# Mutating a nanobody against a Sphingomonas OB-fold protein

The target is a Zn-ribbon domain-containing OB-fold protein from Sphingomonas daechungensis, and the binder is a 122-residue nanobody.

Target sequence: MGPEQQWREALGRGEFRLQRAIASGRVFFPPRVAEPGTGDRDWEWVSASGEGVVHSVTVVNPRPPEDAYAVVLVDLAEEVRVMSNVVGVAPNQIHIGMPVRATIRGRGTNAILLFEPA

Starting nanobody: QVQLVESGGGLVQAGASLRLSCAASGSISSVLILGVGWYRQAPGKQRELVAAINSFDDKINYADSVKGRFTISRDRAKNMVYLQMNSLKPEDTAVYYCNFRYFSSGKVYDSWGQGTQVTVSS

Modelled complex:
């Protein structure tokens, strides 16, 4: 079972995990077989704090009847960047530097990692 | 980067059911999937929405012509999207295309499959 499937199964149990290379101590995301830049295959799962700040916001305006939604890049406390959305607020209330916390919507095979205002 | 393969089309009589499947592969883990859907195109017509799911809130939008007869669903872990088509009518005859809308490198992209033919005889 590869790292991506392991990560998705943990998410399905309500667990947000990140990989940390043993030698360097660097955290990395998205799930990979080896640490980016080094190729080091000796890594471990760690629990993500879920704490981050919005790095960038893009508002997507689909054709009606679909509503507008945001795409954000979030800088996590662990020094990795995650693409997602901030829920619980309107897209125009999301701004760069906004503190956010990870939240997992759903369980099982349809779980998705999102963020909410912290 | 995202590759899609549709299956499940065919020739059926009016009133029958079909289930379409769409398998996504490629660099899915390096992009953010914004939405998934099914579109269709009959000869001489423009491609039209059939059903779509927003990836963030799971809101589903159906074309009025298929409401109550078609059901879209997905499995995120398997990167699969399905369309259950019940009570098929001749006017449902079209090539059906799977769509994944995704965000990569600051831009929104659409990926499409090659399509699967559905033909409903009267």
């Amino acid at each position: 079972m590869g790292p991506e499937q392991q990560w998705r199964e943990a998410l399905g149990r309500g667990e947000f995990r990140l990989q940390r290379a043993i030698a360097s101590g660097r955290v990395f995301f998205p799930p990979r077989v080896a640490e980016p830049g080094t190729g080091d295959r000796d890594w471990e799962w760690v629990s993500a704090s879920g704490e981050g700040v919005v790095h960038s916001v893009t508002v997507v305006n689909p054709r009606p009847p679909e509503d507008a939604y945001a795409v954000v890049l979030v800088d996590l406390a662990e020094e990795v960047r995650v693409m997602s959305n901030v829920v619980g607020v309107a897209p125009n209330q999301i701004h760069i530097g906004m503190p956010v916390r990870a939240t997992i919507r759903g369980r099982g095979t349809n779980a998705i990692l999102l963020f909410e205002p912290a | 980067q995202v590759q899609l393969v549709e299956s499940g089309g065919g020739l059926v009589q009016a009133g029958a059911s079909l289930r379409l499947s769409c398998a996504a592969s490629g660099s899915i883990s390096s992009v953010l999937i914004l939405g998934v859907g099914w579109y269709r195109q009959a000869p001489g017509k423009q491609r039209e929405l059939v059903a779509a799911i927003n990836s963030f809130d799971d809101k589903i939008n159906y074309a009025d012509s298929v409401k109550g007869r078609f059901t879209i669903s997905r499995d995120r872990a398997k990167n699969m999207v399905y369309l259950q088509m019940n009570s098929l009518k001749p006017e449902d005859t079209a090539v059906y295309y799977c769509n994944f809308r995704y965000f990569s490198s600051g831009k929104v992209y659409d990926s499409w499959g090659q399509g699967t033919q559905v033909t409903v005889s009267s």

Numbering is sequential along each chain and follows no antibody scheme. The target site is a largely hydrophobic strand surface, including Val60, Tyr69, Val71 and Met83, bordered by loops carrying Pro62 to Asp67 and Thr109 to Ala111. All structures and effects here are computed by a structure prediction model, not measured. Each trial mutates the parent sequence, meaning the best design so far.

## Trial 1: Val108→Asn

Val108→Asn changes a CDR3 residue that rests against target Val60. The predicted result is impaired binding. The model cannot place the variant with confidence, perhaps because an amide is a poor partner for valine.

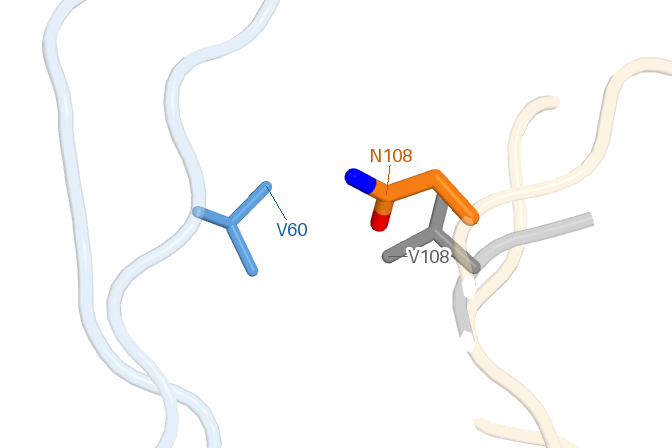
Val108→Asn beside target Val60, with the old side chain gray, the new one orange and the target blue. Here and below, any dashes link polar atoms that lie close in one sampled model; only those that persist from model to model count as bonds in the text.

## Trial 2: Tyr102→Val/Asp110→Glu

Neither CDR3 residue touches the target consistently. Together, the mutations are predicted to improve binding, and both enter the parent sequence.

The new side chains also lack steady contacts. Elsewhere, binder Arg101 gains a hydrogen bond to target Tyr69 and binder Phe56 meets target Ser84, while binder Leu32 leaves target Val71. The benefit may come indirectly through loop shape, and cannot be assigned to either mutation.

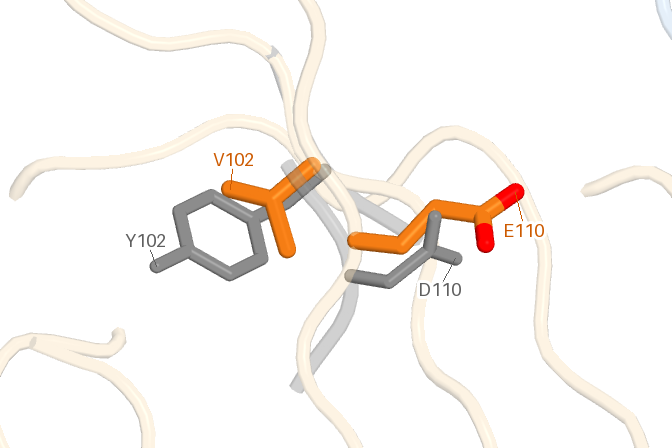
Tyr102→Val/Asp110→Glu, with no target residue near enough to draw.

## Trial 3: Ser30→Ala/Ser55→Glu/Phe103→Asn/Val108→Glu

In CDR3, Phe103 covers target Thr58, Val71 and Met83. Binder Ser30 grazes target Met83, Ser55 target Arg105 and Ile112, and Val108 target Val60. By the model's reckoning, this variant is a weaker binder than the parent sequence.

Of the new residues, only Glu55 still brushes the target, and binder Arg101 loses its hydrogen bond. Stripping hydrophobic side chains from CDR3 is a plausible cause.

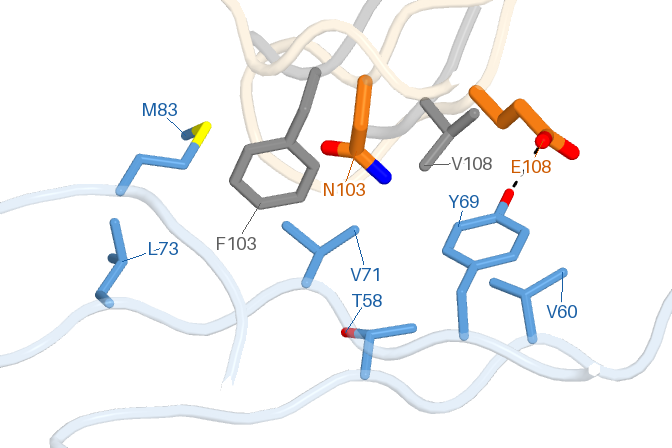
Phe103→Asn/Val108→Glu with target Thr58, Val60, Val71 and Met83.

## Trial 4: Ser29→Tyr/Ser30→Gly/Asn61→Ser/Phe103→Ile

The CDR1 serines skim target Glu4, Pro30 and Met83. Binder Asn61 lies against target Pro65, and Phe103 against the target strands. Adding these mutations is expected to weaken binding.

Binder Ser61 keeps the proline contact, but Ile103 misses target Thr58. Binder Arg76 and Arg101 lose hydrogen bonds, which may outweigh new packing along target Arg63, Pro65 and Glu66.

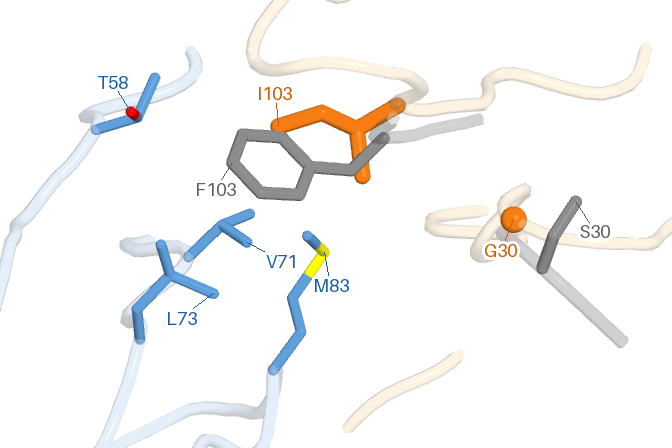
Phe103→Ile/Ser30→Gly with target Thr58, Val71, Leu73 and Met83.

## Trial 5: Asp58→Leu/Phe103→Ile

This pair replaces CDR2 Asp58, which forms a salt bridge with target Arg105, and the ring over target Thr58, Val71 and Met83. A large predicted loss of binding follows. No reliable complex emerges, possibly because charge pairing and aromatic packing go together.

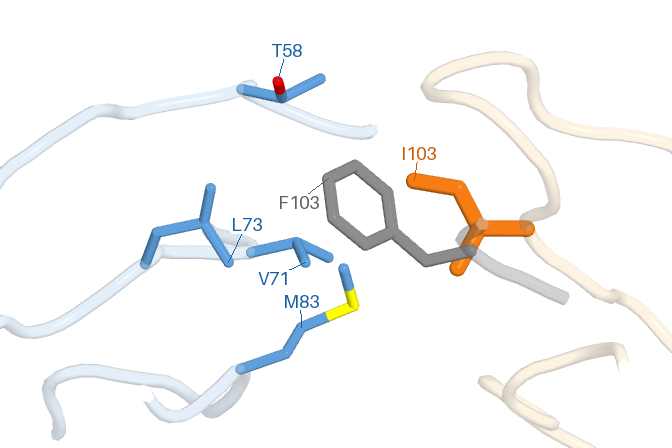
Phe103→Ile with target Thr58, Val71, Leu73 and Met83.

## Trial 6: Leu34→Ile/Gly35→Asn/Ser105→Asp/Glu110→Asp

Of these binder residues, only CDR1 Leu34 has steady contacts, with target Tyr69 and Val71. The prediction is that this variant binds far worse. Its placement is uncertain, so contacts offer no explanation. There may be little room for a side chain at binder position 35, but that mutation is not isolated.

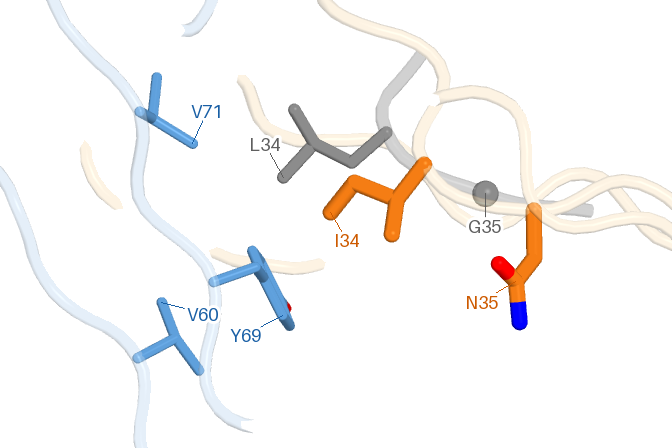
Leu34→Ile/Gly35→Asn with target Val60, Tyr69 and Val71.

## Trial 7: Leu32→Tyr/Asp58→Ser

CDR1 Leu32 leans on target Met83, and binder Asp58 pairs with target Arg105. The model rates the variant about as good a binder as the parent sequence, which is retained.

Binder Tyr32 keeps target Met83 and reaches Leu73, while binder Ser58 merely brushes target Ile112. Extra packing may offset the lost polar contacts, which include the salt bridge from binder Lys59 to target Asp67.

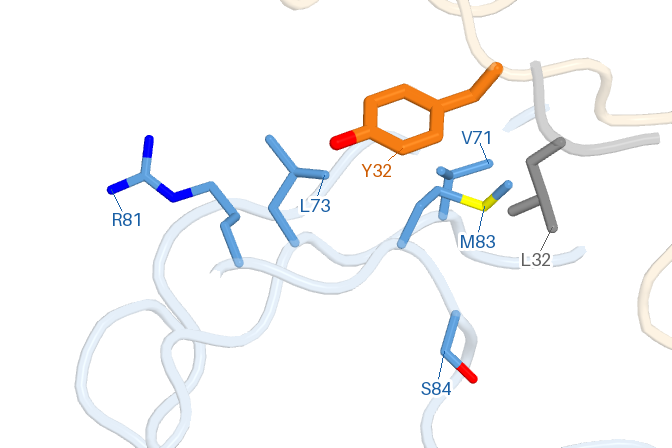
Leu32→Tyr with target Val71, Leu73 and Met83.

## Trial 8: Asp57→Leu

Asp57 in CDR2 makes only glancing contact with target Arg105. Putting leucine here is expected to make binding much weaker. The model settles on no convincing arrangement. So slight a contact hardly explains this, though the aspartate may support the CDR2 turn or complement the nearby positive charge.

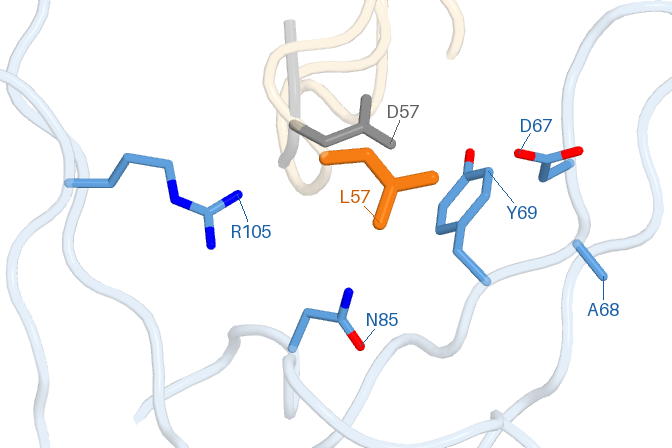
Asp57→Leu with target Asp67, Tyr69, Asn85 and Arg105.

## Trial 9: Leu32→Met

Leu32→Met alters the binder side chain lying on target Met83. The computed consequence is weaker binding. Methionine keeps that contact, but hydrogen bonds are lost from binder Phe56 to target Arg105 and from binder Arg76 to the backbone of target Asn110. The more flexible side chain may seat the nanobody differently.

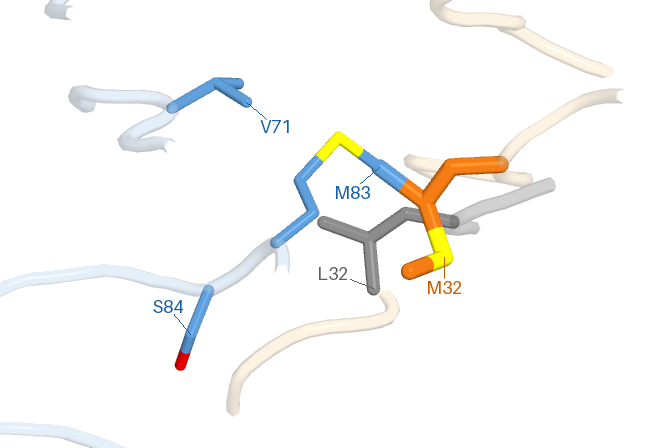
Leu32→Met with target Val71, Met83 and Ser84.

## Trial 10: Ser29→Gln/Asp57→Leu

Binder Ser29 lightly touches target Glu4 and Pro30, as binder Asp57 does target Arg105. The pair is predicted to make the nanobody bind far worse, with no dependable placement. Asp57→Leu does this alone, so it probably suffices here, and the glutamine brings no rescue.

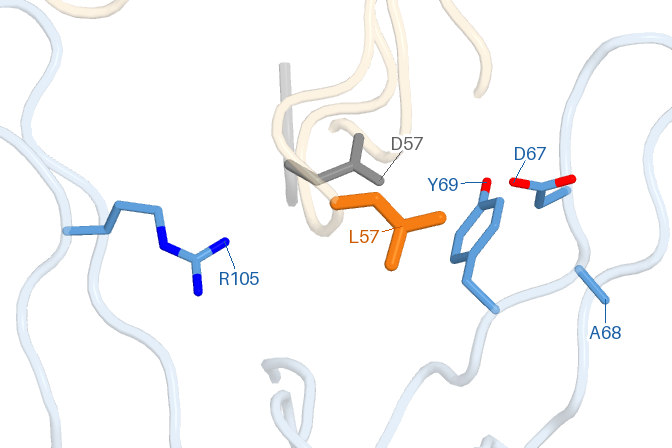
Asp57→Leu with target Asp67, Ala68, Tyr69 and Arg105.

## Trial 11: Phe103→Met

Binder Phe103 spans target Thr58, Val71 and Met83. In the model's estimate, the methionine variant is a weaker binder than the parent sequence. It reaches the same residues, but binder Arg101 loses its hydrogen bond to target Tyr69. A rigid ring may organize this part of CDR3 better.

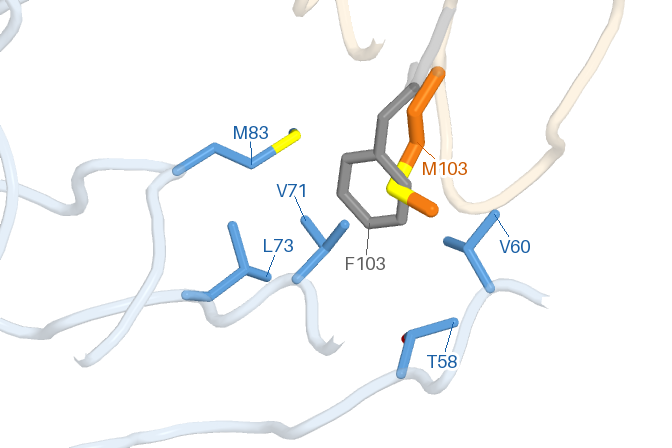
Phe103→Met with target Thr58, Val71 and Met83.

## Trial 12: Leu34→Ile

Binder Leu34 sits against target Tyr69 and Val71. Introducing isoleucine alone is expected to tighten binding, and it joins the parent sequence.

Its partners are unchanged, so any gain in fit is subtle, perhaps from branching nearer the backbone. The loss in trial 6 evidently depends on the accompanying mutations.

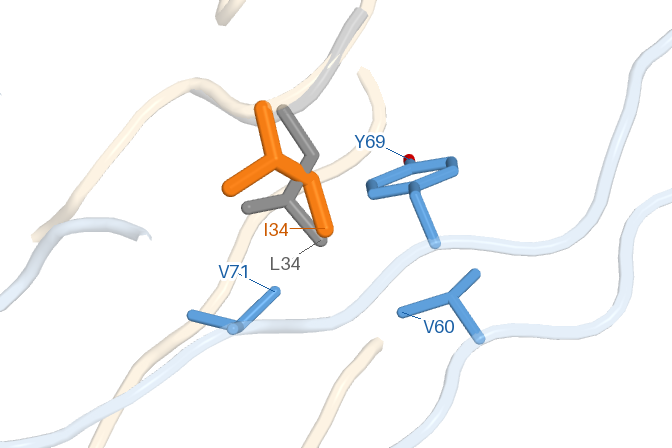
Leu34→Ile with target Val60, Tyr69 and Val71.

## Trial 13: Arg101→Asn

This mutation replaces a CDR3 arginine that lies along target Pro62, forms a salt bridge with Glu66 and hydrogen-bonds to Tyr69. Severe impairment of predicted binding follows, and the complex becomes uncertain. Asparagine is uncharged and probably too short to connect these partners.

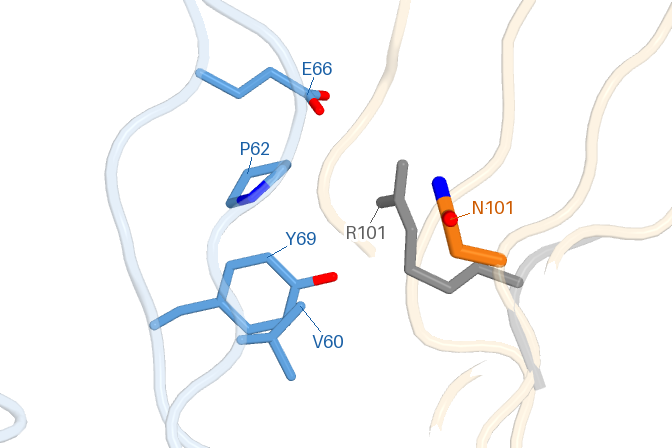
Arg101→Asn with target Pro62, Glu66 and Tyr69.

## Trial 14: Ile28→Leu/Ser55→Trp/Ile60→Thr/Ser105→Asp

CDR2 Ser55 grazes target Ile112, while Ile28 in CDR1, Ile60 in CDR2 and Ser105 in CDR3 have no lasting contacts. This set is predicted to make the nanobody bind better, and all four mutations are carried forward.

Binder Trp55 still only grazes target Ile112, the others stay unengaged, and binder Phe56 loses its backbone hydrogen bond to target Arg105. The contacts do not explain the gain.

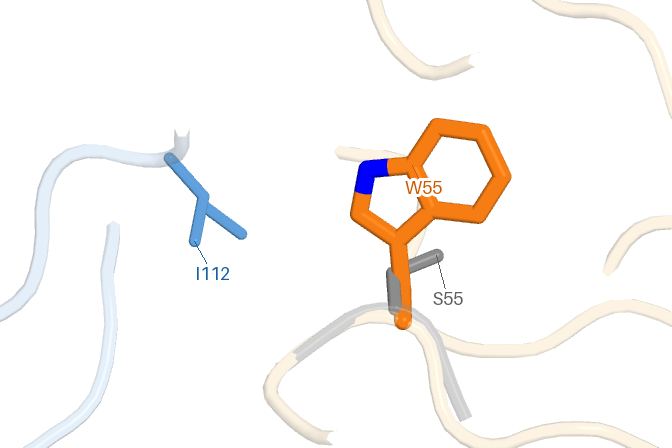
Ser55→Trp beside target Ile112.

## Trial 15: Ile34→Glu

Binder Ile34 nestles against target Tyr69 and Val71. By the model's reckoning, the glutamate variant is a far weaker binder. It keeps those neighbors, but binder Arg76 loses a backbone hydrogen bond to target Asn110. Burying a carboxylate against this hydrophobic surface is probably costly.

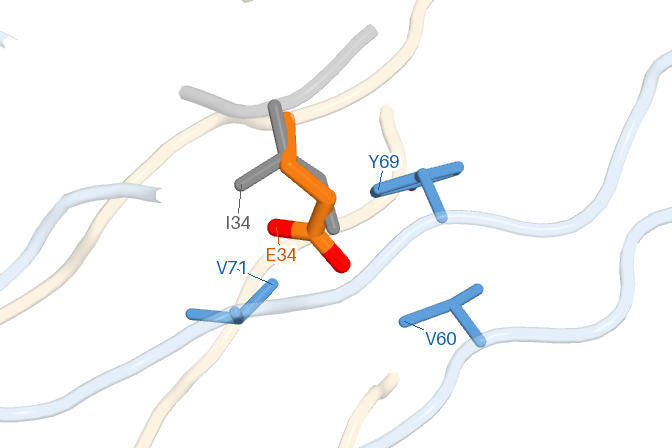
Ile34→Glu with target Val60, Tyr69 and Val71.

## Trial 16: Ile34→Met

Methionine now replaces the same isoleucine over target Tyr69 and Val71. This is expected to make binding much weaker. Binder Met34 additionally reaches target Val60, but binder Phe56 leaves target Val71 and Ser84, and binder Arg101 leaves target Pro62. The longer chain may displace its neighbors.

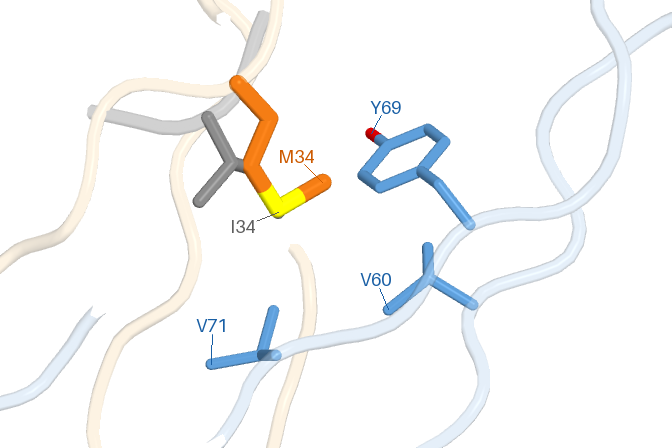
Ile34→Met with target Val60, Tyr69 and Val71.

## Trial 17: Arg101→Ala

Arg101→Ala truncates the binder side chain engaging target Pro62, Glu66 and Tyr69. The predicted result is a large loss of binding, with no trustworthy placement. As with asparagine, the missing reach and charge are the likely cause.

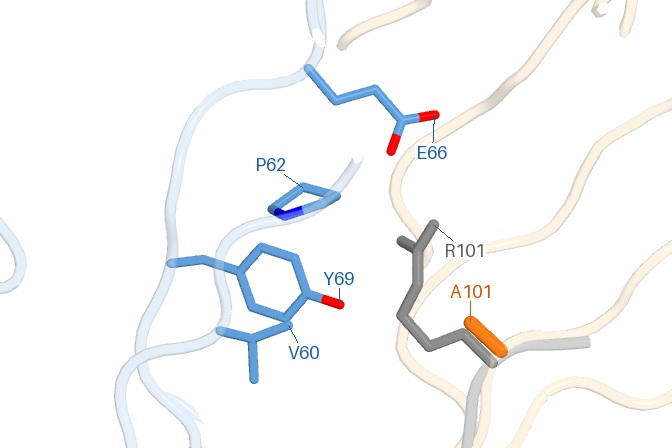
Arg101→Ala with target Pro62, Glu66 and Tyr69.

## The resulting design

The best design comes from trial 14 and carries Ile28→Leu/Leu34→Ile/Ser55→Trp/Ile60→Thr/Tyr102→Val/Ser105→Asp/Asp110→Glu. It is predicted to bind far better than the starting nanobody, through a confidently modelled interface.

Final sequence: QVQLVESGGGLVQAGASLRLSCAASGSLSSVLIIGVGWYRQAPGKQRELVAAINWFDDKTNYADSVKGRFTISRDRAKNMVYLQMNSLKPEDTAVYYCNFRVFSDGKVYESWGQGTQVTVSS

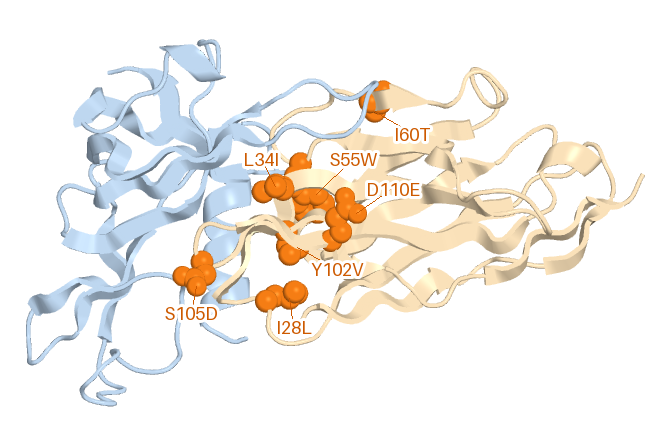
The final complex, with the target pale blue, the binder pale orange and side chains that differ from the start as orange spheres.

## What this target wants from a binder

On the target strands, the predictions favor hydrophobic side chains of particular shapes: isoleucine at binder position 34, phenylalanine at 103, and leucine over methionine at 32. They also favor binder Arg101, reaching target Glu66 and Tyr69, and keeping binder Asp57 and Val108.

Other binder contacts appear in both the starting and final models but are untested by mutation. Phe56 lies on target Tyr69, Asn85 and Leu114, Lys59 pairs with target Asp67, and framework Arg74, Arg76 and Ala77 hold the target loop at Thr109 and Asn110.

The predictions argue against shortening binder Arg101, putting leucine at 57, or bringing glutamate at 34 or asparagine at 108 onto the hydrophobic surface. They also disfavor methionine at binder positions 32, 34 and 103, even though it preserves the local contacts each time.